Biochemist: The surface this nanobody covers is mostly loops, with a few helical residues, on an archaeal DUF433 domain-containing protein.

The target sequence is: MNVKELITIDPDVCFGKPHIKGTRIKVSFILELVSSGWTIKQILQEYNHLYREQVIACLIYAGHVVDIYEGKVEISNEI

The starting nanobody is: QLQLVESGGGLVQAGGSMRLSCAASGSLRGYWVGWHRQAPGKQRELVAAIFGGNPDYDDSVKGRFTISRDNTKNTVYLQMNSLKVEDTAVYYCARMSLFLASGDDYWGQGTQVTVSS

Backbone model:
Amino acid sequence: MNVKELITIDPDVCFGKPHIKGTRIKVSFILELVSSGWTIKQILQEYNHLYREQVIACLIYAGHVVDIYEGKVEISNEI
Amino acid sequence: QLQLVESGGGLVQAGGSMRLSCAASGSLRGYWVGWHRQAPGKQRELVAAIFGGNPDYDDSVKGRFTISRDNTKNTVYLQMNSLKVEDTAVYYCARMSLFLASGDDYWGQGTQVTVSS
């Protein structure tokens, strides 16, 4: 899977935040659904113009960001 | 054909507050809805947007503006606080396709917001 073919950054779309290419759906929006307990199947049922690889690409993109991030993050006990 | 009608604009002093409304003739549920603005001599810019209950903002208005919607009234609001002279513009409500290439976008006629010093 080539994540850079599925996820893009455009200053004129989604306030320049990472999003699914060709759409206005942010990577962070998909992550919020998953963190709220949504399965990939449920996401595809609700947003039926998306396909599985686009949703998985959001997760992979976030993993890459985490791997290269060296900034300060305050860890909360809210899980 | 979907129609969007903005209201609530007008003249306000700097530091003041104003609430814009965007009434739709049909459902806004499941759509990306945004407020754009265009100041004289400038390009139209996206100010705030909401999709699936998730709001987002341009950095210049974050913390001052709040977008919200009422699905029972098919209406989207923009609460503008701590207004500055540079917020002066025509504000447009838009319902946009999730797919950029679809071209199935609807715009309102705009409402003028003027912030005086």
């Amino acid at each position: 899977m080539n994540v850079k073919e599925l996820i893009t950054i455009d200053p004129d779309v989604c306030f320049g935040k990472p999003h699914i290419k060709g759409t206005r759906i942010k990577v962070s929006f998909i992550l919020e659904l998953v963190s709220s307990g949504w399965t990939i199947k449920q996401i595809l049922q609700e947003y039926n113009h998306l396909y599985r690889e686009q949703v998985i690409a959001c997760l992979i993109y976030a993993g890459h960001v985490v791997d290269i991030y060296e900034g300060k993050v305050e860890i909360s006990n809210e899980i | 054909q979907l129609q969007l009608v903005e209201s609530g604009g007008g003249l306000v002093q700097a530091g003041g507050s104003m609430r814009l409304s965007c009434a739709a003739s049909g459902s806004l549920r499941g759509y990306w809805v945004g407020w754009h603005r265009q100041a004289p001599g400038k390009q139209r810019e996206l100010v705030a947007a909401i999709f699936g209950g998730n709001p987002d903002y341009d950095d210049s208005v974050k913390g001052r503006f709040t977008i919200s919607r009422d699905n029972t009234k098919n209406t989207v609001y923009l609460q503008m606080n701590s207004l500055k002279v540079e917020d002066t513009a025509v504000y447009y409500c838009a319902r946009m396709s999730l797919f950029l290439a679809s071209g199935d976008d609807y715009w309102g006629q705009g409402t003028q917001v003027t912030v005086s010093s």

How do they meet?

Structural biologist: The binder's CDR3 runs along the target loop from Gly22 to Ile25, while CDR2 faces the target's Phe15, Lys17, Lys26, Phe29 and Glu32. Numbering is sequential along each chain, without an antibody scheme. The structures, and every verdict on binding, are computed rather than measured. Each candidate is compared with the template, the best design so far.

Biochemist: Binder Met96, in CDR3, rests against target Arg24. What does p.Met96Leu do?

Structural biologist: Predicted binding is unchanged, so the template stays. Leucine's placement is uncertain, but it may be a similar enough hydrophobic residue to stand in.

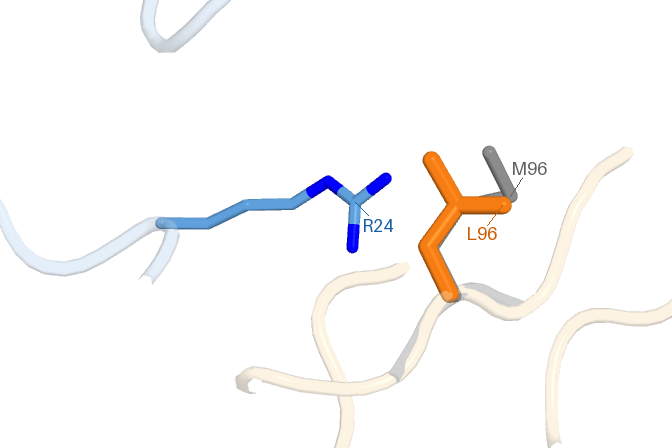
The swap p.Met96Leu beside target Arg24, with the old side chain gray, the new one orange and the target blue. The close-ups each come from a single predicted structure, whose polar contacts are dashed; the text goes by what most predictions agree on, which may be fewer bonds.

Biochemist: And p.Asp58Ser, in CDR2, where the aspartate touches target Phe15?

Structural biologist: Computed binding holds level, and the swap is not kept. Serine also touches Phe15, suggesting that this contact needs no charge.

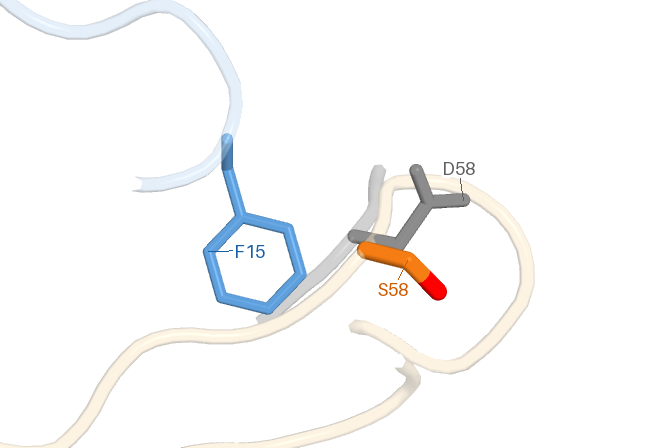
The swap p.Asp58Ser beside target Phe15.

Biochemist: Next come p.Trp32Met and p.Tyr57Leu together. The CDR1 tryptophan lies against target Arg24, and the CDR2 tyrosine grazes target Phe15.

Structural biologist: The pair is expected neither to help nor to hurt, so the template stands. Methionine still meets Arg24 and leucine skims Phe15, so neither contact seems to require a ring.

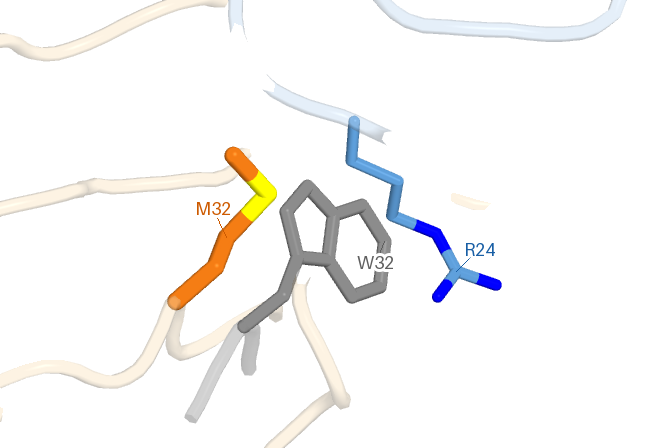
The swap p.Trp32Met beside target Arg24.

Biochemist: Binder Asp56, in CDR2, touches target Phe15 and Lys17 and forms salt bridges with Lys17 and Lys26. What about p.Asp56Trp?

Structural biologist: Predicted binding is reduced, and aspartate stays. There is no reliable model of the new contacts, but a neutral indole cannot form those salt bridges, which is the likely cost.

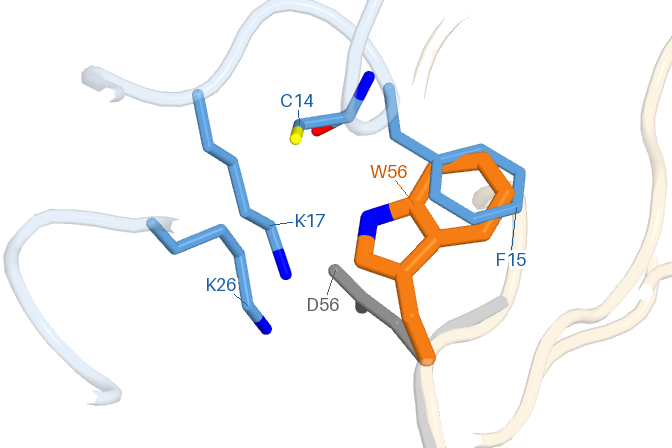
The swap p.Asp56Trp laid onto the template's pose, with target Cys14, Phe15, Lys17 and Lys26.

Biochemist: And p.Asp56Phe, replacing the same partner of the two target lysines?

Structural biologist: Computed binding goes down, so it is dropped. Its pose is uncertain too, but a smaller ring presumably does nothing to replace the charge.

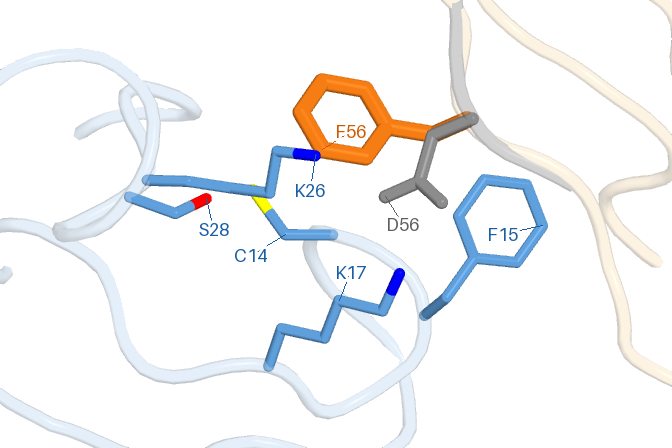
The swap p.Asp56Phe laid onto the template's pose, with target Phe15, Lys17, Lys26 and Ser28.

Biochemist: What of p.Tyr57Ser, at the tyrosine that just brushes target Phe15?

Structural biologist: Predicted binding stays about the same, and tyrosine remains. Serine cannot be placed with confidence, but such a marginal contact probably contributes little.

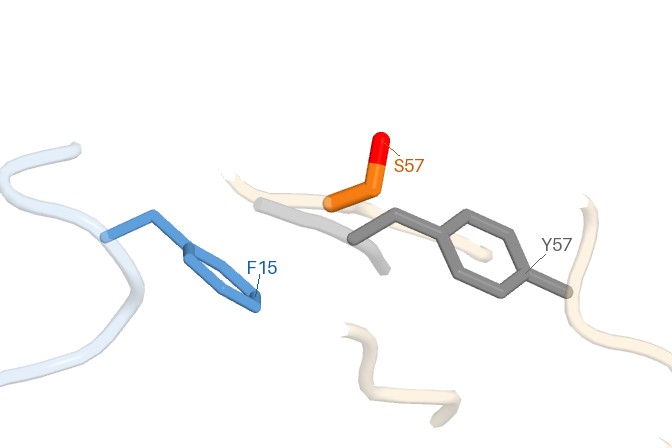
The swap p.Tyr57Ser beside target Phe15.

Biochemist: Binder Leu100, in CDR3, contacts target Val13, Gly22, Thr23 and Arg24, with a backbone-to-backbone hydrogen bond to Gly22. How does p.Leu100Ile fare?

Structural biologist: It leaves computed binding unchanged and is not adopted. The geometry is unresolved, though isoleucine could plausibly offer similar bulk and the same backbone bond.

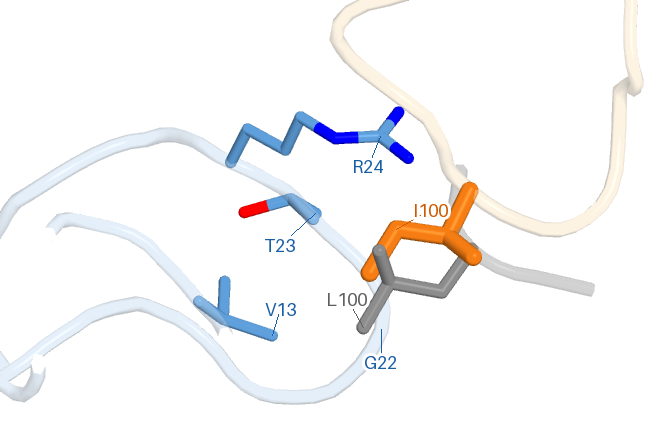
The swap p.Leu100Ile among target Val13, Gly22, Thr23 and Arg24.

Biochemist: Suppose p.Leu100Ile, on that same target loop, comes with p.Phe99Leu. The phenylalanine touches target Thr23 and His49.

Structural biologist: Predicted binding is again unchanged, as is the template. The new contacts are unclear, but binder position 99 apparently does not need an aromatic ring.

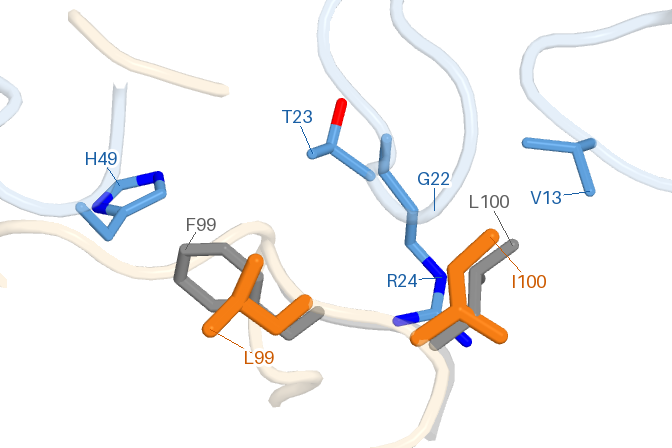
The swaps p.Phe99Leu and p.Leu100Ile with target Val13, Gly22, Thr23, Arg24 and His49.

Biochemist: Binder Phe51, in CDR2, sits against target Phe29 and Tyr47. What happens with p.Phe51Leu?

Structural biologist: Predicted binding is improved, and this candidate becomes the template. Leu51 keeps the Phe29 contact, while binder Leu98 now reaches Tyr47. A smaller hydrophobic residue may let CDR3 settle against this aromatic patch.

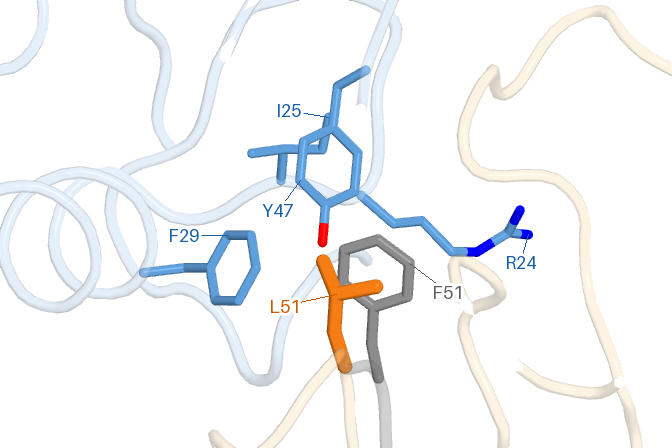
The swap p.Phe51Leu with target Arg24, Ile25, Phe29 and Tyr47.

Biochemist: Now p.Met96Leu with p.Leu100Pro. The methionine touches target Arg24, and the leucine holds target Val13 and the Gly22 loop.

Structural biologist: Together they are expected to hurt, and neither is carried forward. No dependable pose emerges. Proline is the likelier cause, since it constrains the backbone and lacks an amide hydrogen, but it is not tested alone.

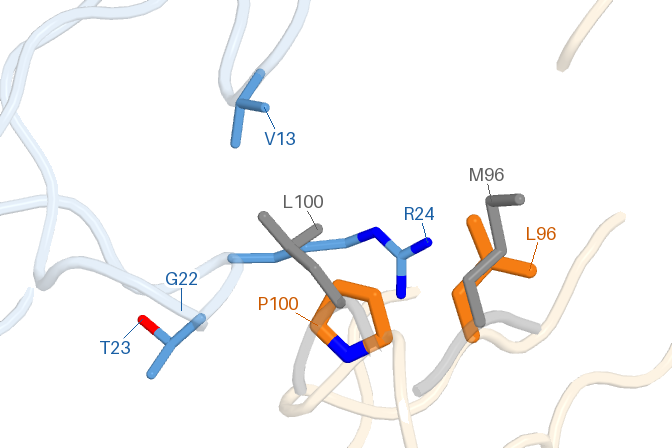
The swaps p.Met96Leu and p.Leu100Pro with target Val13, Gly22, Thr23 and Arg24.

Biochemist: What about p.Asp56Met with p.Asp58Val? Both aspartates touch target Phe15, and Asp56 pairs with target Lys17 and Lys26.

Structural biologist: Computed binding goes down sharply, so both aspartates stay. The new arrangement is uncertain. Lost salt bridges would fit the other swaps at position 56, though valine may add to the cost.

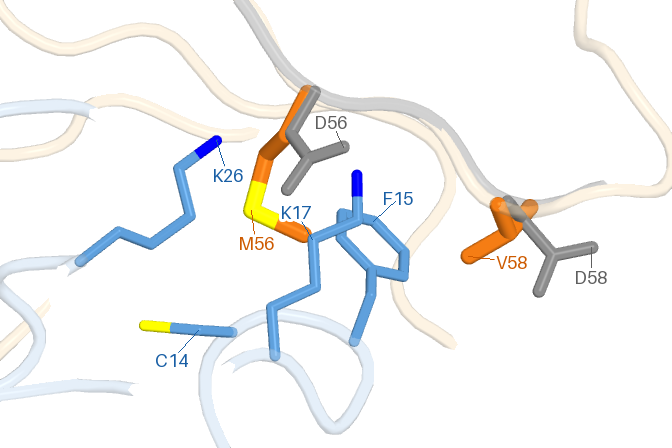
The swaps p.Asp56Met and p.Asp58Val laid onto the template's pose, with target Cys14, Phe15, Lys17 and Lys26.

Biochemist: Back to binder Phe99, against target Thr23 and His49. What does p.Phe99Gln do?

Structural biologist: It is predicted to boost binding, and joins Leu51 in the template. Glutamine keeps His49 and gives up Thr23, while binder Leu98 gains a contact with His49. A flexible polar side chain may suit the histidine and leave its neighbour more room.

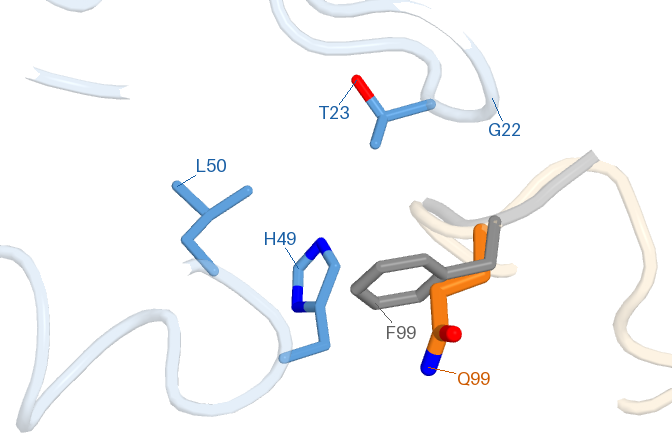
The swap p.Phe99Gln with target Gly22, Thr23, His49 and Leu50.

Biochemist: Then p.Gln99Ile with p.Leu100Pro, where glutamine meets target His49 and leucine is hydrogen-bonded to target Gly22?

Structural biologist: Predicted binding is greatly reduced, and the template stands. Isoleucine still touches His49. Proline retains target Thr23 and Arg24 but loses Val13 and Gly22, including the backbone bond. That loss probably matters, although the two swaps cannot be separated.

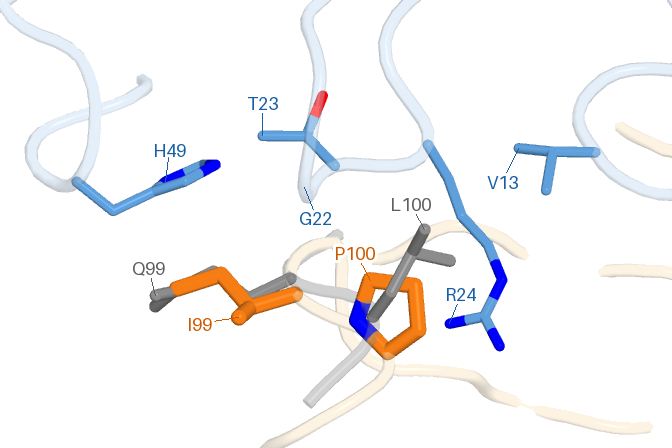
The swaps p.Gln99Ile and p.Leu100Pro with target Val13, Gly22, Thr23, Arg24 and His49.

Biochemist: Binder Leu98 touches target Ile25, Tyr47 and His49 and bonds backbone to backbone with Arg24, while binder Leu100 covers the Gly22 loop. What of p.Leu98Thr with p.Leu100Phe?

Structural biologist: This pair is predicted to diminish binding severely and is set aside. Without a trustworthy pose, I can only suggest that threonine offers too little hydrophobic reach, that phenylalanine crowds the loop, or both.

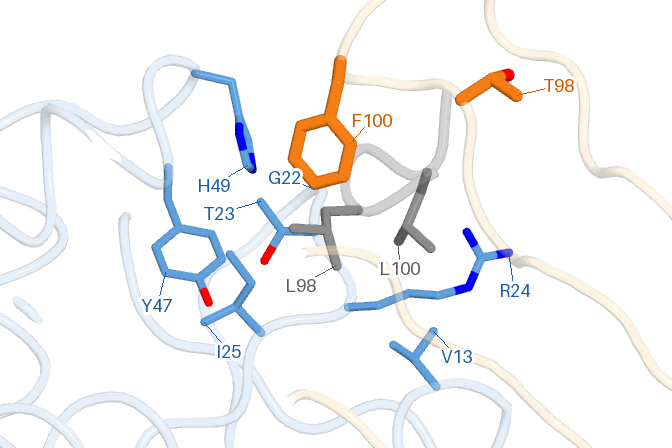
The swaps p.Leu98Thr and p.Leu100Phe laid onto the template's pose, with target Val13, Gly22 to Ile25, Tyr47 and His49.

Biochemist: Binder Gly52, in CDR2, only just reaches target Phe29. And p.Gly52Trp?

Structural biologist: Computed binding falls steeply, so glycine stays. Where the tryptophan would sit is unclear; there may be no room for it, or the loop may need glycine's flexibility.

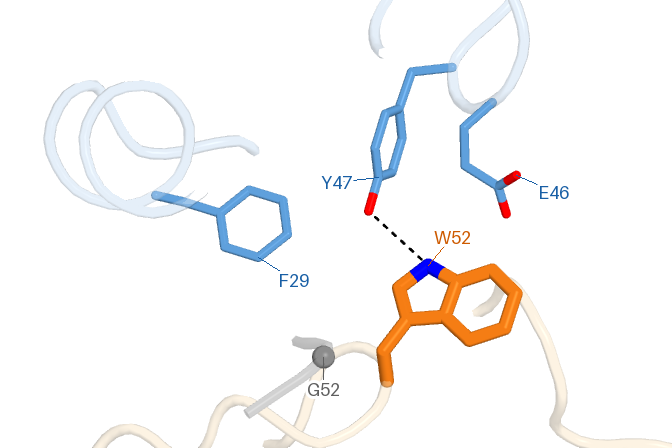
The swap p.Gly52Trp with target Phe29, Glu46 and Tyr47.

Biochemist: How about p.Arg29Asn with p.Asp56Leu? The CDR1 arginine grazes target Glu46, and the aspartate touches target Phe15 and bridges Lys17 and Lys26.

Structural biologist: They are expected to hurt a great deal, and neither is kept. The contacts cannot be read reliably. Removing the aspartate's charge is again a plausible cause, with the arginine's share unknown.

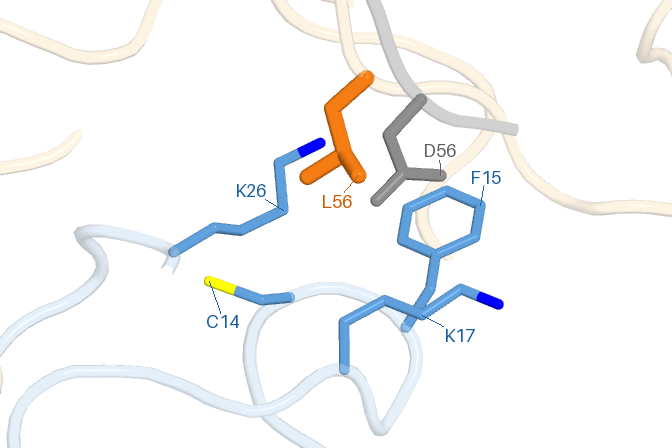
The swap p.Asp56Leu with target Cys14, Phe15, Lys17 and Lys26.

Biochemist: Binder Leu51 leans on target Phe29. What follows from p.Leu51Arg?

Structural biologist: A large drop in predicted binding, so leucine remains. Arginine has no well-defined placement, but a long, charged side chain probably suits this aromatic patch poorly.

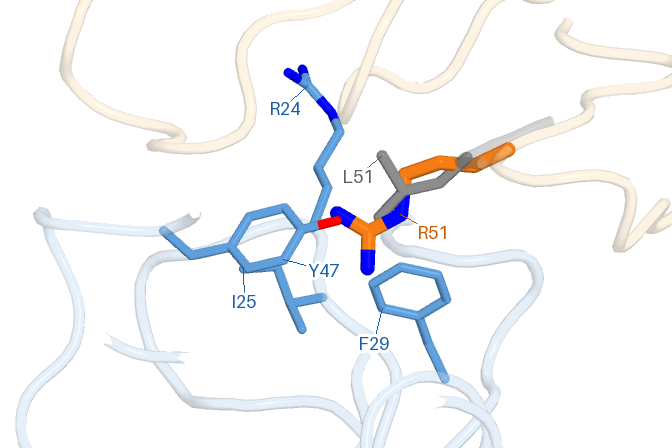
The swap p.Leu51Arg with target Arg24, Ile25, Phe29 and Tyr47.

Biochemist: Binder Trp32 and Met96 both lie against target Arg24. What about p.Trp32Tyr with p.Met96Leu?

Structural biologist: Computed binding goes up, and both enter the template. Each still contacts Arg24, and binder Ala49 now touches target Phe15, so the more compact pair may allow a closer fit. The leucine alone made no predicted difference on an earlier template, but tyrosine is never tested alone, so the credit goes to the pair.

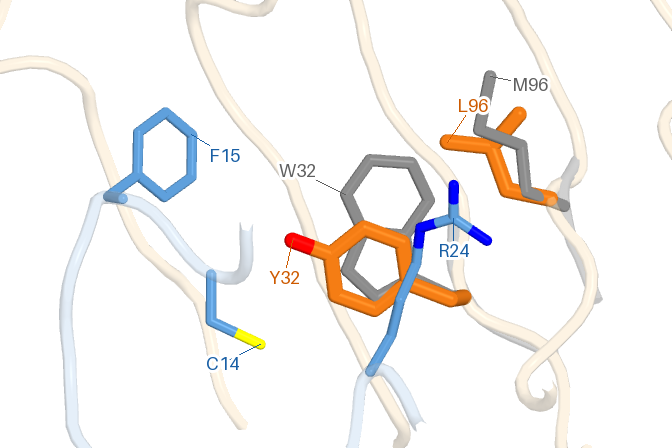
The swaps p.Trp32Tyr and p.Met96Leu with target Cys14, Phe15 and Arg24.

Biochemist: Binder Asn54, in CDR2, now hydrogen-bonds to target Lys26 and Glu32 and touches Phe29. What does p.Asn54Ser do?

Structural biologist: Predicted binding is unchanged, and asparagine stays. Serine keeps the Phe29 contact and the Glu32 bond, suggesting that the bond to Lys26 is dispensable.

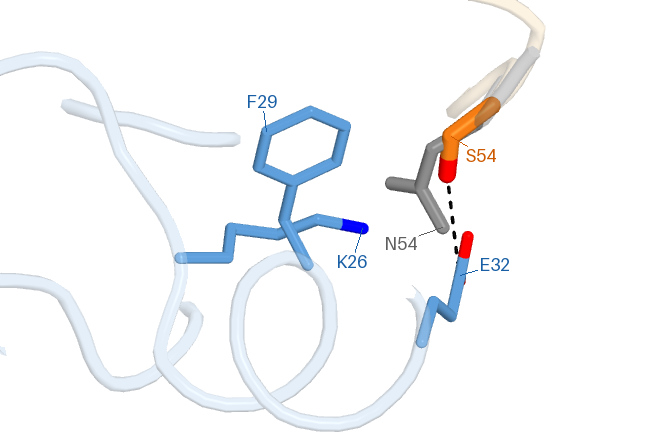
The swap p.Asn54Ser with target Lys26, Phe29 and Glu32.

Biochemist: Which candidate comes out best overall?

Structural biologist: The one carrying p.Trp32Tyr, p.Phe51Leu, p.Met96Leu and p.Phe99Gln. Its predicted binding is greatly improved over the start, and its interface is modelled with confidence.

Its sequence is: QLQLVESGGGLVQAGGSMRLSCAASGSLRGYYVGWHRQAPGKQRELVAAILGGNPDYDDSVKGRFTISRDNTKNTVYLQMNSLKVEDTAVYYCARLSLQLASGDDYWGQGTQVTVSS

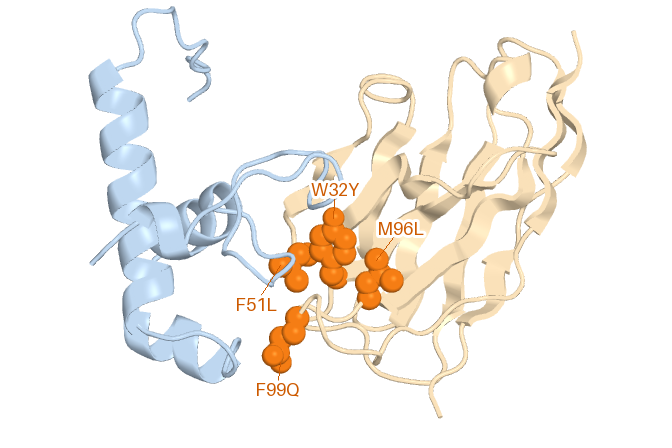
The whole final complex, with the target pale blue, the binder pale orange and the side chains that differ from the start as orange spheres.

Biochemist: So what does this target want from a binder?

Structural biologist: The predictions favor a CDR3 that makes backbone hydrogen bonds to target Gly22 and Arg24. In the best design, binder Leu98 covers target Ile25, Tyr47 and His49, with Gln99 preferred to phenylalanine beside it, and position 100 takes leucine or isoleucine. Against target Arg24, the binder's Tyr32 and Leu96 are favored as a pair.

In CDR2, they favor a negatively charged Asp56 facing target Lys17 and Lys26, a modest hydrophobic residue such as Leu51 on target Phe29, and a small polar residue at 54 to bond with target Glu32. Binder positions 57 and 58 look more forgiving, since each tolerates serine.

They argue against hydrophobic replacements for the binder's Asp56, arginine at 51 and tryptophan at 52. On the evidence of paired swaps only, they also disfavor proline at 100, and threonine at 98 combined with phenylalanine at 100.